Researcher: The site on this glyoxalase-like domain-containing protein from Nocardia poses a mixed chemical problem. Arginines and acidic residues share a mostly helical surface with a leucine and a tryptophan, so an antibody must cover greasy side chains while accommodating charges of either sign.

The target sequence is: MTSGDQPPAEERHGDEIASIRDQLRSIEDTAGAGYRVVREPNPPYGWNLVDPTGVVVCSGPLDRLELWVTRRNTESGQ

The starting antibody Fv is: VH: QVQLVQSGAEVKKPGASVKVSCKASGYNFKRYAMHWVRQAPGQGLEWMGYIIVLLGTIKYNEKFKGKATMTSDTSASTAYMELSSLRSDDTAVYYCARLGPDISDGFAYWGQGTTVTVSS VL: DIVMTQSPSTLSASVGDRVTITCKASQSVNKYVAWYQQKPGKAPKLLISDASTLRSGVPSRFSGSGSGTEFTLTISSLQPDDFATYFCQQVWSSPYTFGQGTKLEIK

This is the structural model for those sequences.
Amino acid sequence: MTSGDQPPAEERHGDEIASIRDQLRSIEDTAGAGYRVVREPNPPYGWNLVDPTGVVVCSGPLDRLELWVTRRNTESGQ
Amino acid sequence: QVQLVQSGAEVKKPGASVKVSCKASGYNFKRYAMHWVRQAPGQGLEWMGYIIVLLGTIKYNEKFKGKATMTSDTSASTAYMELSSLRSDDTAVYYCARLGPDISDGFAYWGQGTTVTVSS
Amino acid sequence: DIVMTQSPSTLSASVGDRVTITCKASQSVNKYVAWYQQKPGKAPKLLISDASTLRSGVPSRFSGSGSGTEFTLTISSLQPDDFATYFCQQVWSSPYTFGQGTKLEIK
């Protein structure tokens, strides 16, 4: 199927979704058990990092979340 | 006490390459991004990118893609930035920098800077 | 890229003056603006993070405010040690751009 006015969104977004999915997994794995990264549906959009109790602890572009999670839990020296 | 110590000043000719080092101490090197910032003589600051060892992530400012290559040696707690195909407008002080230990956003730690001079 | 526009570019003031430096973002950066002081030949020093959080060891005469697109750094009573260049930076979205700087000259 082709749209005469625009490219098929699903095919183009497939590669972007896979890359984003990898970054999301990396962020969630680094944050720890029970953390979730969810899309912010309202402007300025971006992502919310939600802790195991449901509290949003960091918001913004994925780069911000990425930088945030690596600094957390530095106490263990890992 | 976080410390970032950079390699010494470099003088290069156009077309050469240079590799600047930033040795970190006092924290878990692989967990914090190492950022690079440049400052041309008498000019403002430009963010160049970061590398995070823990995540295997390298992010470049699009302006410096193809010019800068960031790497690291975790066993030496050292980040590197290589600049290729040097031109006179690559003359600048190059800083490594790291965000503060709390969750606030700002570069609390800076290297002393490495002056790279490109002249014919 | 988010453009950070500082004003003024140069500011002359006397010891004891209240000075204000402004920074305008081309789009919302939430509260994620940092302010730096830089003296000749030295690396920048972080003064303010997250628009208004004063860093440990920074004199209380420094303060920051703003959110969204407009931010200010205020020095309530200028001291001789405050002669320097000041930069804002947005740390919301990469590339993490700086303002062009404000040179503060003490009369």

Modeller: Numbering runs sequentially along each chain, not by an antibody scheme. The structures and effects on binding all come from computation rather than experiment.

Researcher: With the starting Fv as the working design, what does heavy-chain T57I in CDR-H2 do?

Modeller: It is predicted to leave binding about the same. Threonine touches target E66 and hydrogen bonds to it. Isoleucine keeps the contact but has no hydroxyl for the bond, and heavy-chain Y50 also loses its hydrogen bond to E66. The contacts do not explain why this costs so little. Threonine stays.

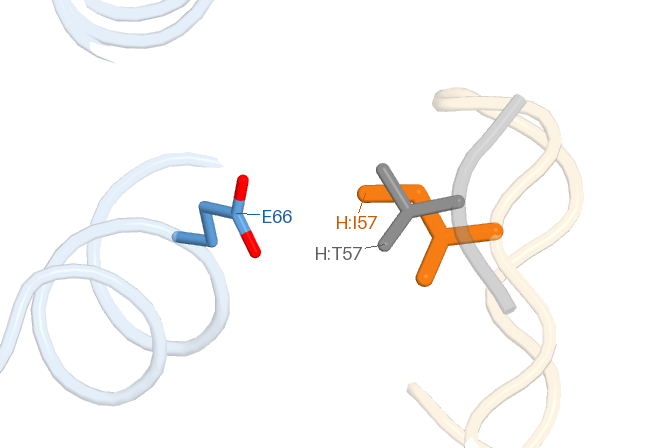
Heavy-chain T57I beside target E66, with the old side chain gray, the new one orange and the target blue. Dashes in these pictures mark polar contacts in a single prediction; some don't hold up in repeat predictions, and the text doesn't count them.

Researcher: And light-chain N30S, in CDR-L1?

Modeller: Predicted binding is essentially unchanged. Neither asparagine nor serine makes steady contact with the target, which probably explains the indifference. The mutation is not kept.

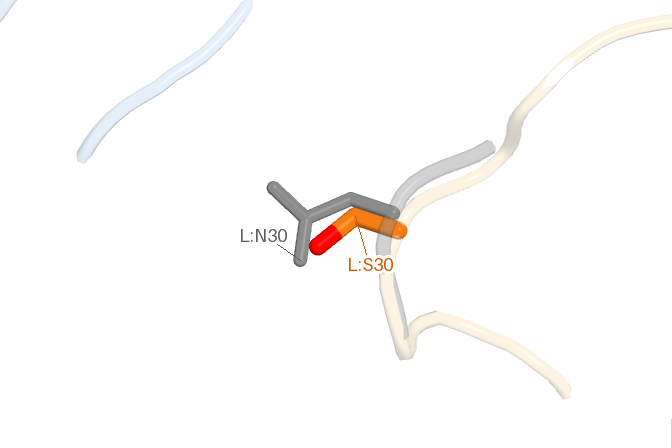
Light-chain N30S, with no target residue near enough to draw.

Researcher: What about reversing a charge in CDR-H3 with heavy-chain D105K?

Modeller: That is predicted to diminish binding greatly. Aspartate forms salt bridges with target R64 and R71, whereas the lysine design cannot be placed reliably on the target. A positive side chain beside those arginines is probably repelled, so the working design keeps aspartate.

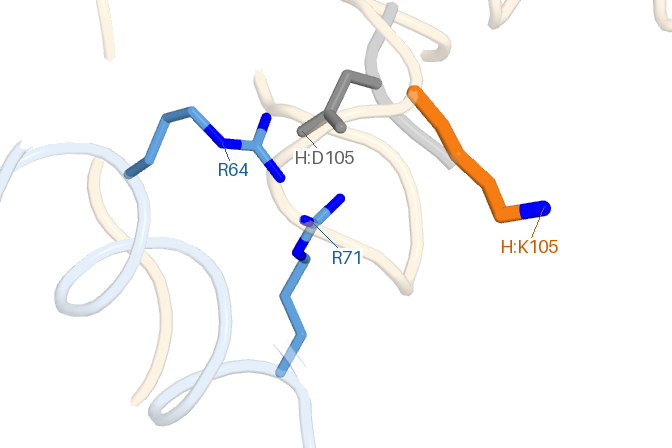
Heavy-chain D105K laid onto the earlier design's pose, with target R64 and R71.

Researcher: How does heavy-chain I103W, in the same loop, fare?

Modeller: Modelled binding stays about level. Isoleucine rests against target W68, and tryptophan extends that contact to target R71 and R72, while heavy-chain T57 stops pressing on target E66. There seems to be room for a large ring, but the wider contact brings no net gain, and isoleucine remains.

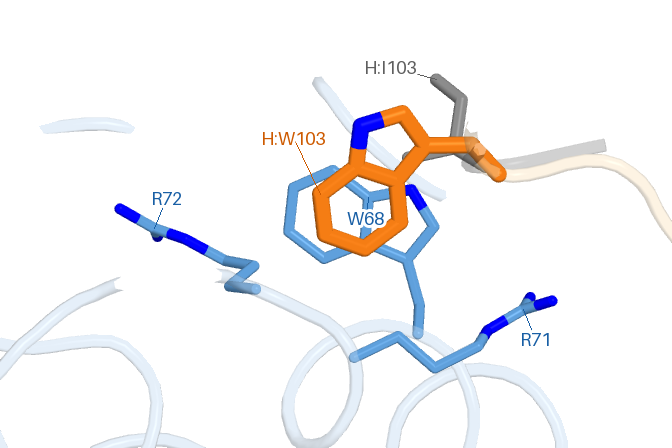
Heavy-chain I103W with target W68, R71 and R72.

Researcher: What happens with heavy-chain K59Y in CDR-H2?

Modeller: The mutation is predicted to diminish binding and is dropped. Lysine only grazes target D63, yet with tyrosine no dependable bound arrangement emerges. Opposite charges attract even without close packing, so the positive charge may matter more than that light contact suggests.

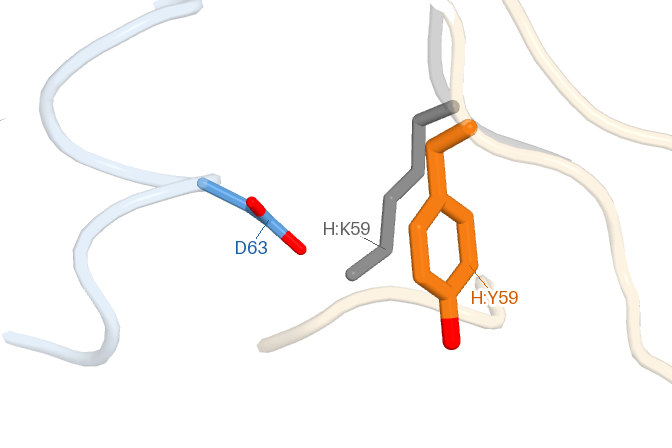
Heavy-chain K59Y laid onto the earlier design's pose, beside target D63.

Researcher: And heavy-chain L55H, also in CDR-H2?

Modeller: No real change in binding is predicted. Leucine lies against target T30, E66 and T70, and histidine trades that packing for a hydrogen bond to T30. The antibody shifts, bringing heavy-chain R31, I52 and I103 against target T74, T70 and R64, respectively. Meanwhile, hydrogen bonds disappear between heavy-chain R31 and target T70, and between heavy-chain Y50 and target E66. Gains and losses appear to cancel, and histidine is not adopted.

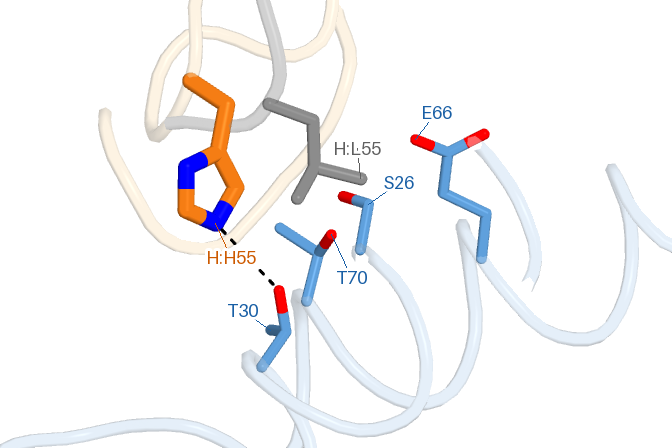
Heavy-chain L55H with target S26, T30, E66 and T70.

Researcher: What does light-chain T53S do in CDR-L2?

Modeller: Binding is expected to stay much as it is. The mutation removes a methyl group where neither residue consistently reaches the target, so the working design is unchanged.

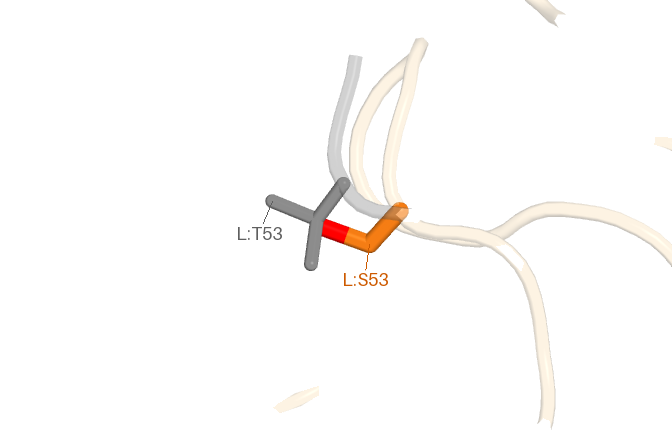
Light-chain T53S, with no target residue close enough to show.

Researcher: How about heavy-chain L55Y, back in CDR-H2?

Modeller: Tyrosine is predicted to diminish binding sharply and is discarded. Leucine's packing against target T30, E66 and T70 gives way to a design with no trustworthy placement. Since the smaller histidine ring is tolerated, bulk is a likelier cause than polarity or aromatic character.

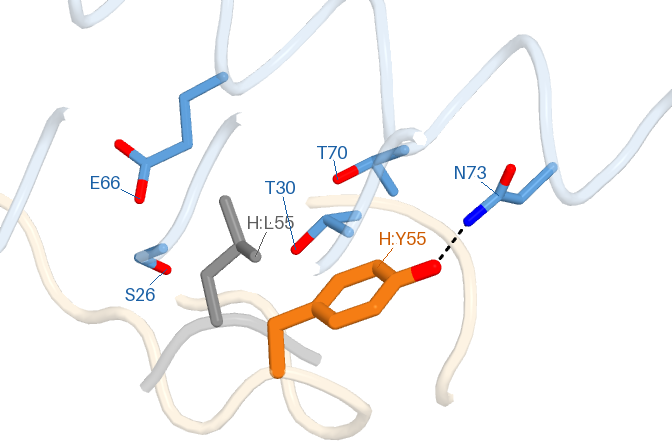
Heavy-chain L55Y with target S26, T30, E66, T70 and N73.

Researcher: What comes of heavy-chain S104N in CDR-H3?

Modeller: It is predicted to boost binding and enters the working design. Serine hydrogen bonds to target R71 through its backbone. Asparagine instead bonds to target R64, its longer amide side chain being a suitable acceptor for arginine. As the antibody resettles, the backbone of heavy-chain P101 bonds to target R71, and heavy-chain I52 meets target T70.

There are apparent costs. Heavy-chain D105 loses its salt bridges, heavy-chain L99 loosens from target R71, and heavy-chain R98 brings a like charge near that arginine. The new contacts presumably outweigh these. This also suggests that the trouble with heavy-chain D105K lies more in the added positive charge than in the missing bridges.

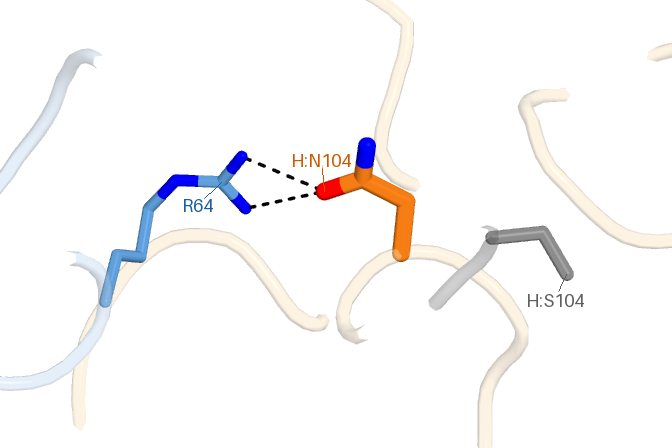
Heavy-chain S104N beside target R64, with the old binder laid onto the new pose.

Researcher: On that background, what about heavy-chain L99Y in the same loop?

Modeller: It is predicted to diminish binding by a wide margin, so leucine stays. Leucine now only brushes target L67 and R71, and tyrosine merely skims L67. Target T70 loses its hydrogen bond with the backbone of heavy-chain R31 and its packing with heavy-chain L55. Heavy-chain R98 is no longer near target R71, but that relief evidently falls short. The larger ring may unsettle neighbouring loops while adding nothing itself.

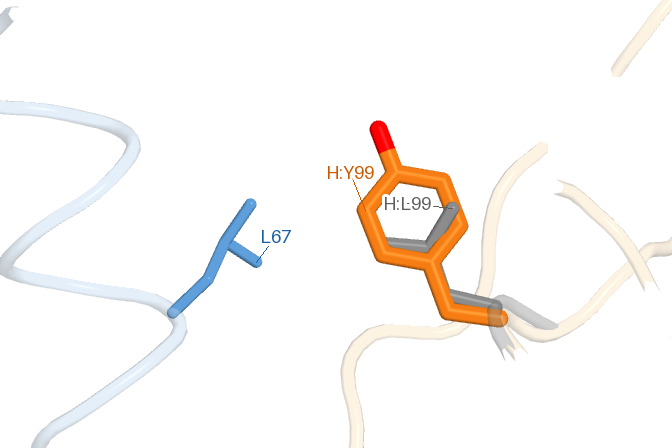
Heavy-chain L99Y beside target L67, with the old binder laid onto the new pose.

Researcher: And heavy-chain L55I in CDR-H2?

Modeller: Isoleucine is predicted to boost binding, and it is carried forward. It touches target T30, E66 and T70 just as leucine does, although the antibody shifts, so the contacts alone do not explain the gain. Branching closer to the backbone may fit this surface better without adding bulk.

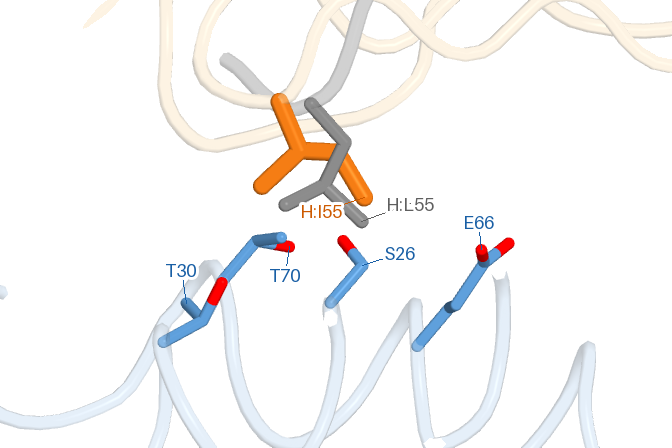
Heavy-chain L55I with target S26, T30, E66 and T70.

Researcher: What does the nearby heavy-chain T57S do?

Modeller: This mutation is predicted to boost binding and joins the working design. By this stage, threonine touches target E66 without its original hydrogen bond, and serine restores that bond. Shedding the methyl group may let the hydroxyl turn toward the carboxylate, an option that isoleucine at this position lacks.

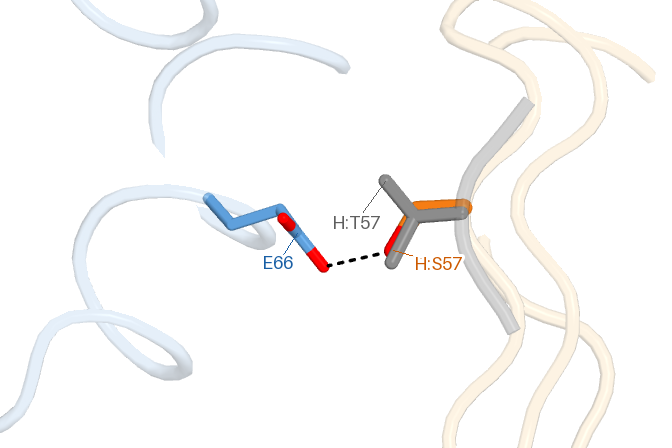
Heavy-chain T57S beside target E66.

Researcher: How does heavy-chain R31K in CDR-H1 compare?

Modeller: Although it preserves the charge, it is predicted to diminish binding. Arginine lies against target T70 and hydrogen bonds to the target backbone at T70 and R72, while its own backbone also bonds to T70. Lysine retains only that last interaction. Heavy-chain Y50 gains packing and a hydrogen bond with target D63, apparently too little to compensate. The broad guanidinium group probably spans backbone oxygens in a way that an amine cannot, and arginine is retained.

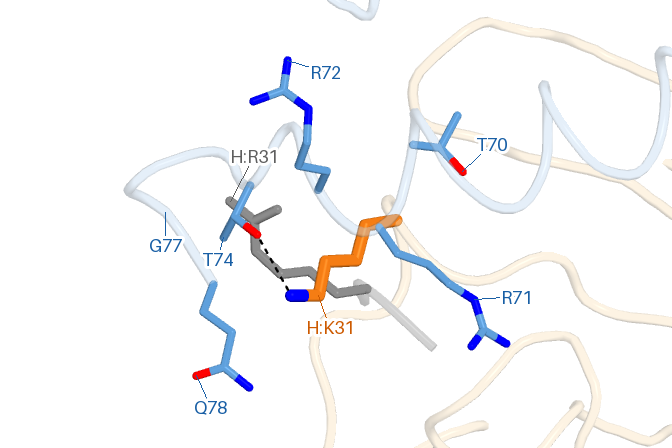
Heavy-chain R31K with target T70, R71, R72, T74, G77 and Q78.

Researcher: What about heavy-chain Y50K in CDR-H2?

Modeller: Lysine here is predicted to diminish binding severely and is not kept. Tyrosine hydrogen bonds to target E66 and covers target L67, while the lysine design finds no convincing bound position. Lysine could in principle pair with the glutamate, but it probably cannot replace a rigid ring that serves polar and greasy neighbours together.

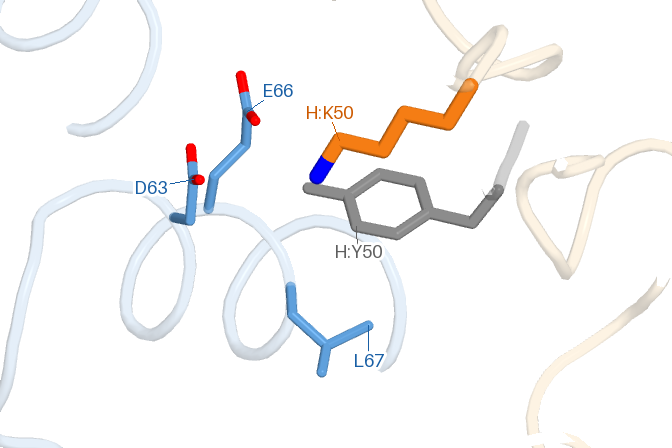
Heavy-chain Y50K with target D63, E66 and L67.

Researcher: And heavy-chain I55L, restoring the starting residue in that loop?

Modeller: The reversal is predicted to diminish binding, so isoleucine stays. Either isomer contacts target T30, E66 and T70, which again suggests a subtle matter of shape. The preference holds with heavy-chain S57 in place.

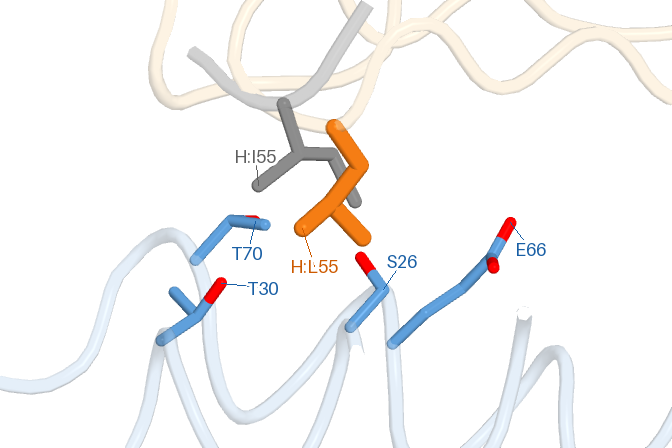
Heavy-chain I55L with target S26, T30, E66 and T70.

Researcher: Which design is best overall?

Modeller: Heavy-chain L55I/T57S/S104N, with the light chain unchanged, is predicted to boost binding greatly over the start. Confidence in its modelled interface is moderate.

Its sequence is: VH: QVQLVQSGAEVKKPGASVKVSCKASGYNFKRYAMHWVRQAPGQGLEWMGYIIVLIGSIKYNEKFKGKATMTSDTSASTAYMELSSLRSDDTAVYYCARLGPDINDGFAYWGQGTTVTVSS VL: DIVMTQSPSTLSASVGDRVTITCKASQSVNKYVAWYQQKPGKAPKLLISDASTLRSGVPSRFSGSGSGTEFTLTISSLQPDDFATYFCQQVWSSPYTFGQGTKLEIK

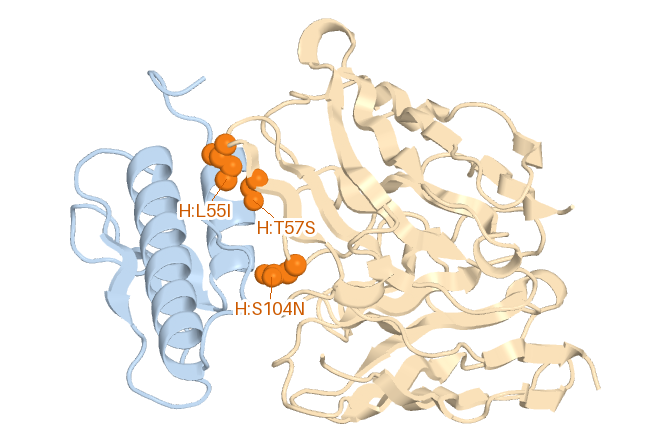
The whole final complex, with the target pale blue, the binder pale orange and side chains that differ from the start as orange spheres.

Researcher: So what does this target want from a binder?

Modeller: The predictions favor well-placed hydrogen bonds around closely fitted hydrophobic packing. On the heavy chain, that means arginine at 31 for the target backbone at T70 and R72, tyrosine at 50 for target E66 and L67, and isoleucine at 55 against target T30, E66 and T70. The target's charges are met by heavy-chain serine at 57 for E66, lysine at 59 for a salt bridge with D63, and asparagine at 104 for R64, while the backbone of heavy-chain G100 and P101 holds target R71.

Heavy-chain I103 covers target R64, L67, W68 and R71. Light-chain Y32, W92, S94 and Y96 complete the modelled interface, though no mutation tests them.

The predictions argue against bulky tyrosine at heavy-chain 55 or 99, tyrosine in place of the charge at heavy-chain 59, and lysine at heavy-chain 31, 50 or 105. Conservative mutations away from the target make little predicted difference, but within the interface, moving or removing a single methyl group can matter.